Engineer: A tryptophan among other aromatic rings marks the site on our target, the bacterial UPF0225 protein ThimaDRAFT_0760. The binder is a nanobody, numbered straight along its chain with no antibody scheme.

The target reads: MKLLDQCPCGAAAQYPACCGRYLDADLLADTAEALMRSRYVAYVRGRTDYLLRTWHPSTRPPMLDLEGSEPVRWLGLQVRRVEAGGADDRHGIVEFVARYKVGGRAHRLHETSRFAREEGRWFYVDAMV

The starting binder reads: QVQLQESGGGLVQAGGSLRLSCAASGGTDSIYMMGWFRQAPGKEREFVAASRWSSGTTYYADSVRGRFTISRDNAKNTVYLEMNSLKPEDTAVYYCAAITNPMAGGLSEHNVKFWGQGTQVTVSS

The predicted pose of the binder on its target:
Amino acid sequence: MKLLDQCPCGAAAQYPACCGRYLDADLLADTAEALMRSRYVAYVRGRTDYLLRTWHPSTRPPMLDLEGSEPVRWLGLQVRRVEAGGADDRHGIVEFVARYKVGGRAHRLHETSRFAREEGRWFYVDAMV
Amino acid sequence: QVQLQESGGGLVQAGGSLRLSCAASGGTDSIYMMGWFRQAPGKEREFVAASRWSSGTTYYADSVRGRFTISRDNAKNTVYLEMNSLKPEDTAVYYCAAITNPMAGGLSEHNVKFWGQGTQVTVSS
Repeated sequence: MKLLDQCPCGAAAQYPACCGRYLDADLLADTAEALMRSRYVAYVRGRTDYLLRTWHPSTRPPMLDLEGSEPVRWLGLQVRRVEAGGADDRHGIVEFVARYKVGGRAHRLHETSRFAREEGRWFYVDAMV
Repeated sequence: QVQLQESGGGLVQAGGSLRLSCAASGGTDSIYMMGWFRQAPGKEREFVAASRWSSGTTYYADSVRGRFTISRDNAKNTVYLEMNSLKPEDTAVYYCAAITNPMAGGLSEHNVKFWGQGTQVTVSS
């Protein structure tokens, strides 16, 4: 672990002062973008507990298995666009590209994700088609 | 862009066996997981079985565990469902399904990116 490494989410801050606040210190993300970035880092770190509790109940999978025999290696995140999702909004949209490897091959995930805020908490809902 | 084509459905007596196939074409390098759902008349579509594309790790619904086996042939871009000890309640349209998104974590109806057109399985008593 190197003290100079940026948070895996790509923001210009180190993990403890960035997504570590949400994953390790129980702070609630106050924007859809912050939640999306923290969920990406949760995939990087295998934090299924965080992923499930930040998944909207209507779309939450019954279980999440990230550890199979050939795990995904995440290579980076780029947020492309944010629509709404601010501290006073009830809905938000975040478009991103994540790069990863599985089975020795590199891939790109391009998703436009919907987020909803309920009772002061942001949740990931689903991907737009 | 991925296209899924099921085959192998049909009519079989209770206690019998069938093997379903699902061939994938188009951008198949992006497939993360493939599997099967089924929908009986008047019921919601339900998960049956899935296999991770790279590792071959398998997952089954409790209602079919021990009776159905999912497998894959990466060279043919094909996944199979071997159905044994069939019961009338297995009667349904069986749909092949695929996801390309490892953030989905598993194959669920909300995460499916590509669906096949379905193949009918009818189990007579």

Analyst: All structures and outcomes here are model predictions, and experiments could show otherwise. That tryptophan is target W74. In CDR3, binder M103 lies against it and target Y40, Y43, F96 and L109, with a backbone hydrogen bond to Y43. Binder P102 meets target V72, W74 and Y100, while binder N101 hydrogen-bonds to target E111.

Along a neighboring target loop, binder H110 rests on T59, binder Y59 hydrogen-bonds to D65, and binder Y32 touches V72. We compare each candidate with the reference, meaning the best design so far.

Engineer: Is predicted binding preserved, improved or reduced following S55→G in CDR2?

Analyst: Improved. The serine only grazes target S69 and E70, whereas the glycine hydrogen-bonds to both through its backbone. Binder Y32, M33 and R52 also pick up contacts with target D65. Glycine allows backbone angles that other residues resist, which probably lets CDR2 settle closer. This candidate becomes the reference.

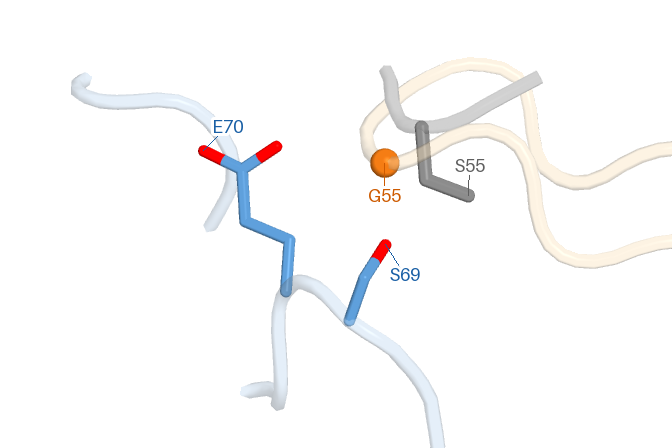
S55→G beside target S69 and E70, with the old side chain gray, the new one orange and target residues blue. The close-ups each come from a single predicted structure, whose polar contacts are dashed; a bond that most other predictions lack is treated as absent in the text.

Engineer: I'm planning to introduce G105→Y in CDR3. What happens to binding?

Analyst: It's predicted to decrease. The glycine pairs backbone to backbone with target L64 and D65. Tyrosine leans against L64 but loses that pairing, and the D65 contacts just gained disappear, although binder R52 finds the D65 backbone. The ring likely keeps the main chains apart. The glycine stays.

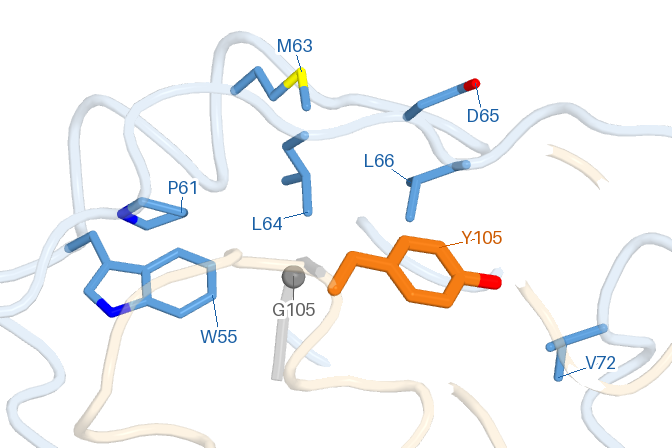
G105→Y with target L64, D65 and their neighbors.

Engineer: Is binding impaired by S54→G in CDR2 together with L107→P in CDR3?

Analyst: No, it's preserved in the prediction. Binder position 54 trades a hydrogen bond to target E70 for one from its backbone to target S69. The leucine only brushes target P62, and proline makes no lasting contact. At target D65, binder T57 gains a hydrogen bond as Y32, M33 and R52 let go. The exchanges seem to balance, and neither change is kept.

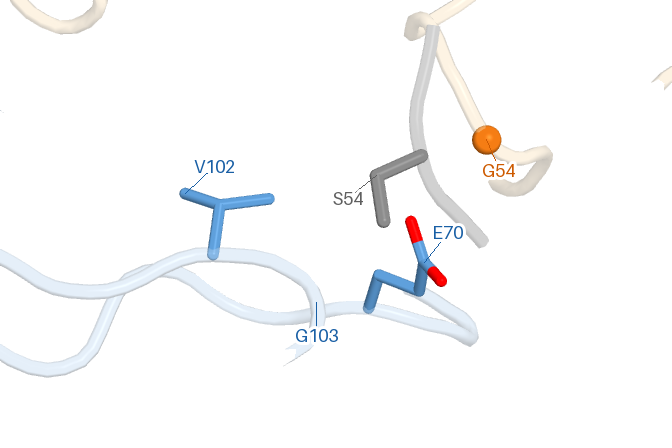
S54→G with target E70, V102 and G103.

Engineer: Does the variant with G56→N in CDR2 and P102→L in CDR3 still hold onto the target as well as before?

Analyst: No, it's expected to hold on less well. The glycine hardly reaches target S69. Asparagine makes a backbone hydrogen bond to target E70, but binder G55 loses its own. Leucine keeps the proline's partners, target W74 and Y100, and adds V72, which binder Y32 gives up. Replacing a flexible glycine or a rigid proline could disturb either loop's shape, so I can't blame one change. Both are dropped.

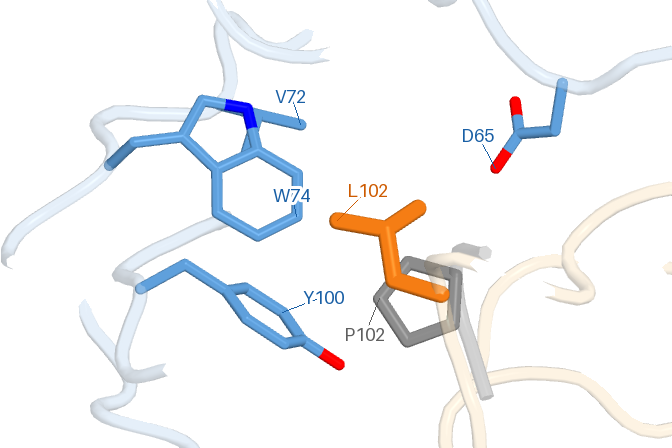
P102→L with target D65, V72, W74 and Y100.

Engineer: I'd welcome your opinion on whether L107→Y alone pushes affinity up or down.

Analyst: Neither direction, the model suggests. The leucine's faint touch on target P62 goes, and the ring finds no stable partner. Binder R52 reaches the backbone of target E67 while contacts around D65 fall away. As with proline, this CDR3 position seems to ask little of its side chain. Leucine stays.

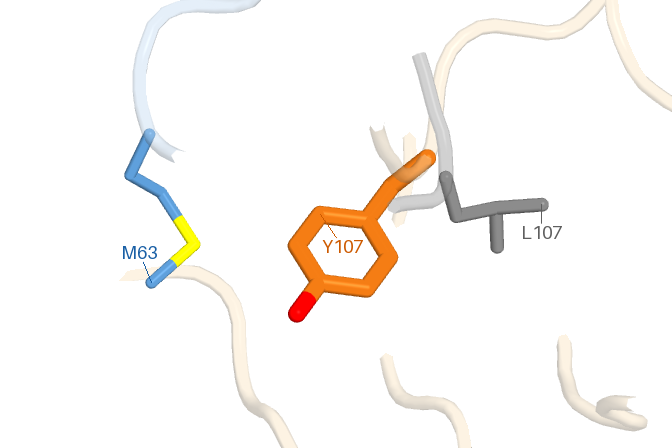
L107→Y near target M63.

Engineer: Is binding preserved, improved or reduced following G55→K?

Analyst: Reduced, by prediction. The backbone hydrogen bonds to target S69 and E70 vanish, leaving lysine just skimming S69, and binder Y32 and M33 lose target D65. A positive charge might look attractive near E70, but no salt bridge forms. Serine and lysine both trail glycine here, which suggests that backbone fit is what counts. We keep G55.

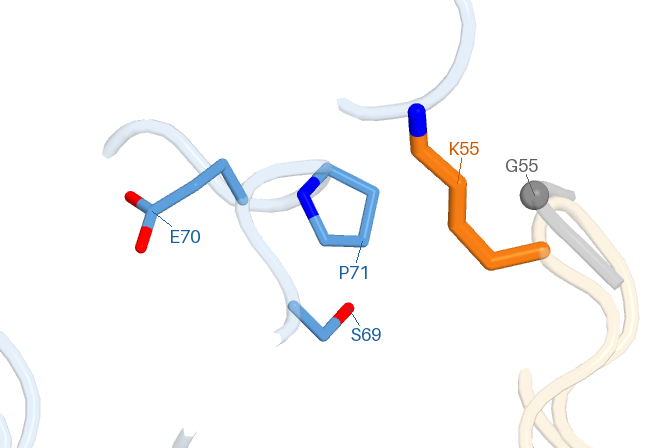
G55→K beside target S69, E70 and P71.

Engineer: Suppose I introduce Y32→R in CDR1. What happens to binding?

Analyst: Predicted binding stays put. The tyrosine hydrogen-bonds to target D65 and lies against it and V72, whereas arginine bonds to the backbone of target L66. Binder F47 and R52 gain contacts with target P62 and E67 respectively, but CDR2 loses hydrogen bonds to E70. It looks like a different grip of similar worth, so the reference stands.

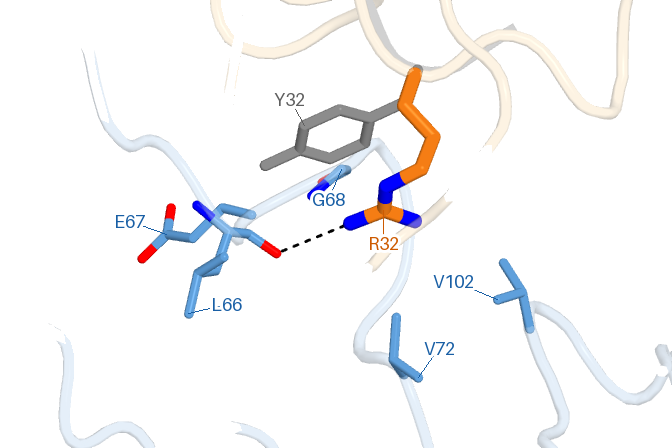
Y32→R, with the old binder laid onto the new pose, near target L66, E67, G68 and V72.

Engineer: Is binding impaired by G106→T in CDR3?

Analyst: Not at all; the prediction is that it's enhanced. Glycine has only glancing contact with target M63 and D65, while threonine sits against M63, plausibly giving the methionine a small surface to rest on. Binder T57 and H110 gain hydrogen bonds to the backbones of target S69 and T59, respectively. Binder Y32, M33 and R52 lose their D65 contacts, so those appear dispensable. This is the new reference.

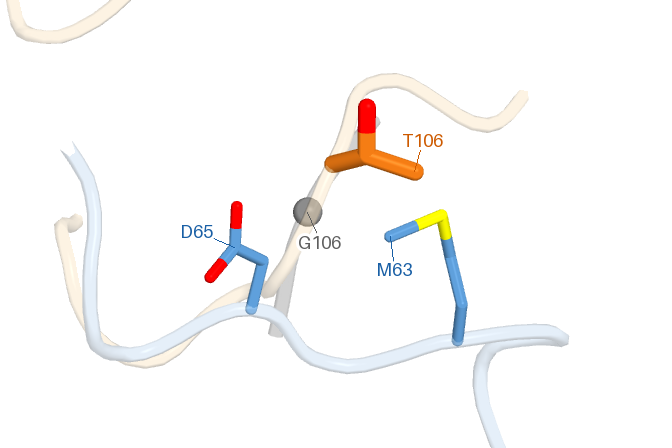
G106→T beside target M63 and D65.

Engineer: Does a candidate with Y32→L and P102→F still hold on as well as before?

Analyst: No, it's predicted to hold on far less well. In the reference, binder Y32 covers target V72, and binder P102 fits against target W74 and Y100. With both replaced, the model can't place the binder reliably, so there are no new contacts to interpret. Phenylalanine may be too bulky for the proline's spot, but the leucine could contribute too. Neither is kept.

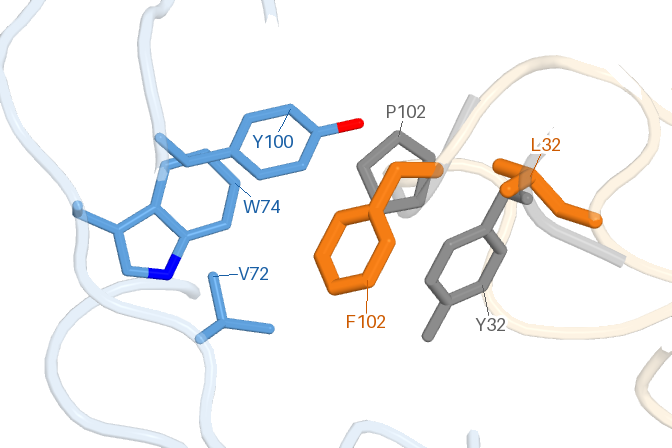
P102→F and Y32→L with target V72, W74 and Y100.

Engineer: Would you say S108→T in CDR3 pushes affinity up or down?

Analyst: Neither, as modelled. Serine has no persistent contact, and threonine, with its extra methyl group, reaches target P61. Nothing else shifts, and that small touch seems too little to matter. Serine remains.

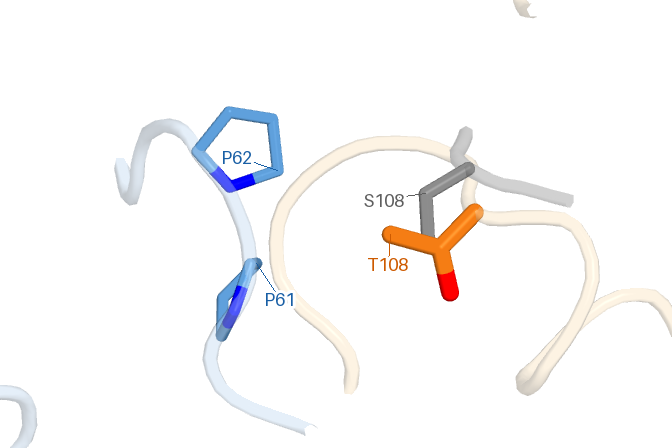
S108→T near target P61 and P62.

Engineer: Is binding preserved, improved or reduced following A104→Y in CDR3?

Analyst: Preserved, according to the prediction. Alanine sits just within reach of target W55, P61 and L64, and tyrosine lies against W55. Binder P102 gains target V72, but binder H110 loses its hydrogen bond to the target T59 backbone. Gains and losses may cancel, and the reference keeps alanine.

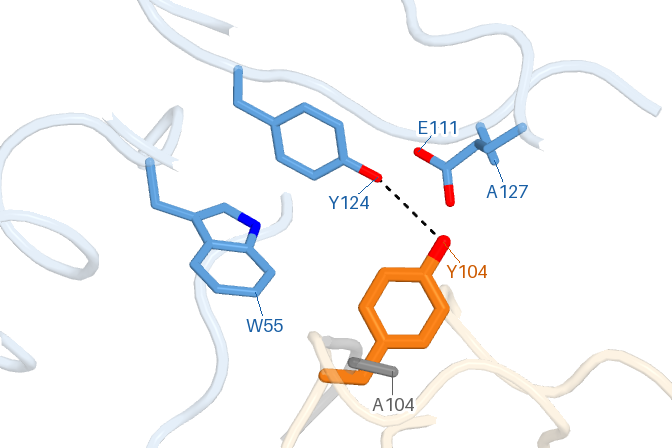
A104→Y with target W55, E111, Y124 and A127.

Engineer: I'm planning M103→F. What happens to binding?

Analyst: Predicted binding decreases sharply. Phenylalanine meets the same target residues as methionine, Y40, Y43, W74, F96 and L109, and keeps the backbone hydrogen bond to Y43, so the contacts don't explain the drop. My inference is that a flexible methionine molds itself to this aromatic pocket, while a broad, rigid ring strains it. Methionine stays.

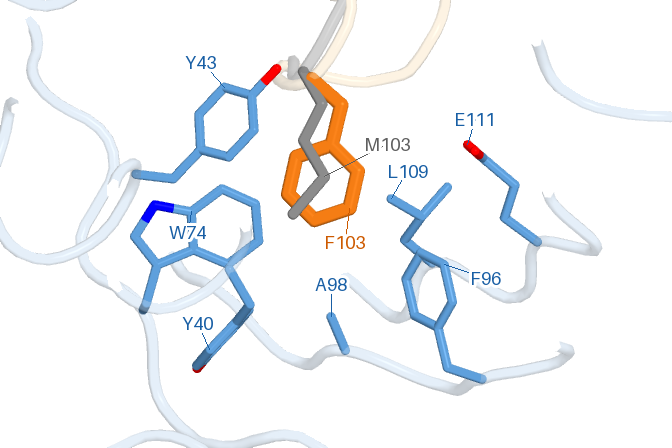
M103→F among target Y40, Y43, W74, F96 and L109.

Engineer: Is binding impaired by T57→R in CDR2 together with N111→Y in CDR3?

Analyst: No, it's predicted to be enhanced. Threonine hydrogen-bonds to target S69, whereas arginine lies along target D65 and forms a salt bridge with it. Asparagine has no regular partner, but tyrosine rests against target W55 and T59, hydrogen-bonding to W55 and the T59 backbone. Binder H110 moves its hydrogen bond from that backbone to target D126. At target M63, binder T106 gains backbone pairing and binder L107 makes contact.

Charge pairing and a ring with a polar tip both suit these surfaces, but the changes come together, so neither gets sole credit. Both enter the reference.

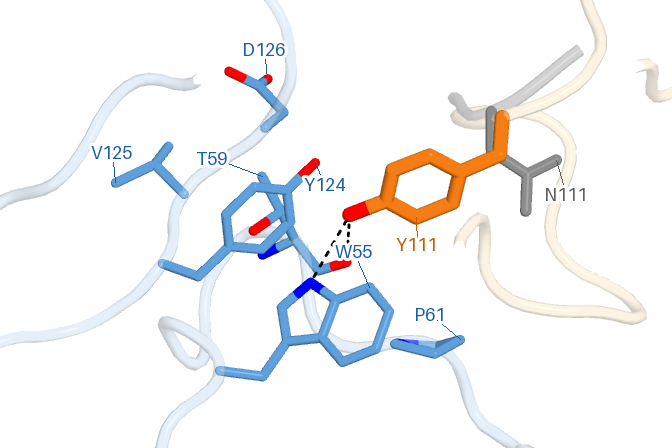
N111→Y with target W55, T59, P61 and D126.

Engineer: Does the R52→N variant, in CDR2, hold onto the target as well as that reference?

Analyst: No, less well in the model. Arginine hydrogen-bonds to the backbones of target D65 and E67, while the shorter asparagine only grazes target G68. Binder G56 gains a backbone hydrogen bond to target S69, but binder R57 shifts its packing from D65 toward G68, and binder M103 loses target Y40. The arginine's reach probably helps hold this acidic loop in place, so we keep it.

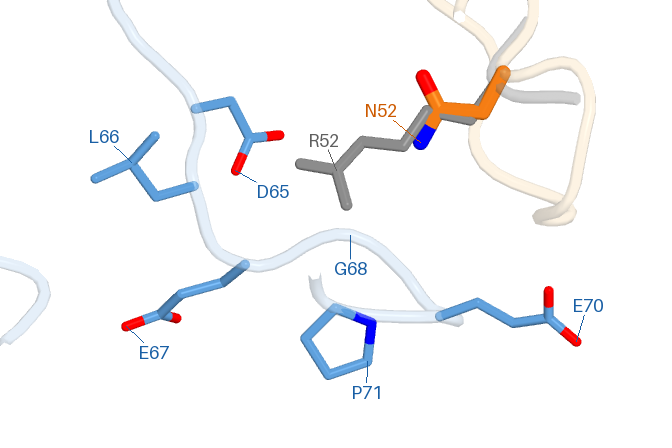
R52→N beside the target loop, including D65, E67 and G68.

Engineer: With Y111 now in the binder, I'd welcome your opinion on whether A104→Y pushes affinity up or down.

Analyst: Neither direction is predicted. Where alanine brushes target W55 and L64, tyrosine rests on W55 and hydrogen-bonds to target E111, and binder Y111 gains target D126. However, binder M103 loses target Y40, and binder T106 and L107 lose their backbone pairing and packing with target M63. Again the ring seems to win contacts at its neighbors' expense. Alanine stays.

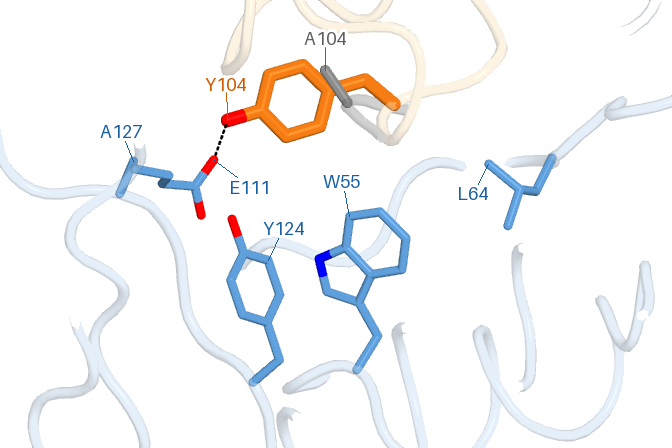
A104→Y with target W55, L64, E111 and Y124.

Engineer: Which design comes out best overall?

Analyst: The one carrying S55→G, T57→R, G106→T and N111→Y. Its predicted binding is far better than the starting design's, and its interface is modelled with confidence.

Its sequence is: QVQLQESGGGLVQAGGSLRLSCAASGGTDSIYMMGWFRQAPGKEREFVAASRWSGGRTYYADSVRGRFTISRDNAKNTVYLEMNSLKPEDTAVYYCAAITNPMAGTLSEHYVKFWGQGTQVTVSS

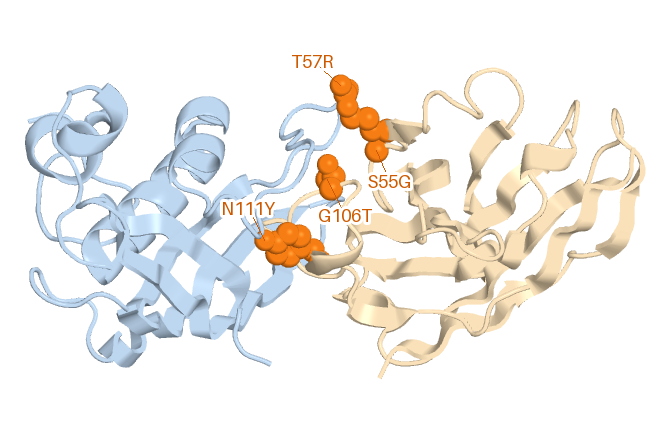
The whole final complex, with the target pale blue, the binder pale orange and side chains that differ from the start as orange spheres.

Engineer: So what does this target want from a binder?

Analyst: The predictions favor a flexible, hydrophobic methionine at binder 103, in the pocket around target W74. Beside it, they support keeping the compact P102 and the polar N101, which bonds to target E111.

Along the target loop from M63 to E70, they favor glycine at binder 55 and 105 for backbone hydrogen bonds, a small threonine at 106 against M63, and a long arginine at 52. They also favor, as a pair, binder R57 against target D65 and binder Y111 against target W55 and T59. The substitutions tried at binder 104, 107 and 108 make little predicted difference.

They argue against phenylalanine at binder 103, bulk at 55 or 105, and shortening 52. Larger residues at 102 also look risky, though they only appear alongside other changes. On this target, extra contacts seem to help only when the pocket fit and the backbone hydrogen bonds along the loop largely survive.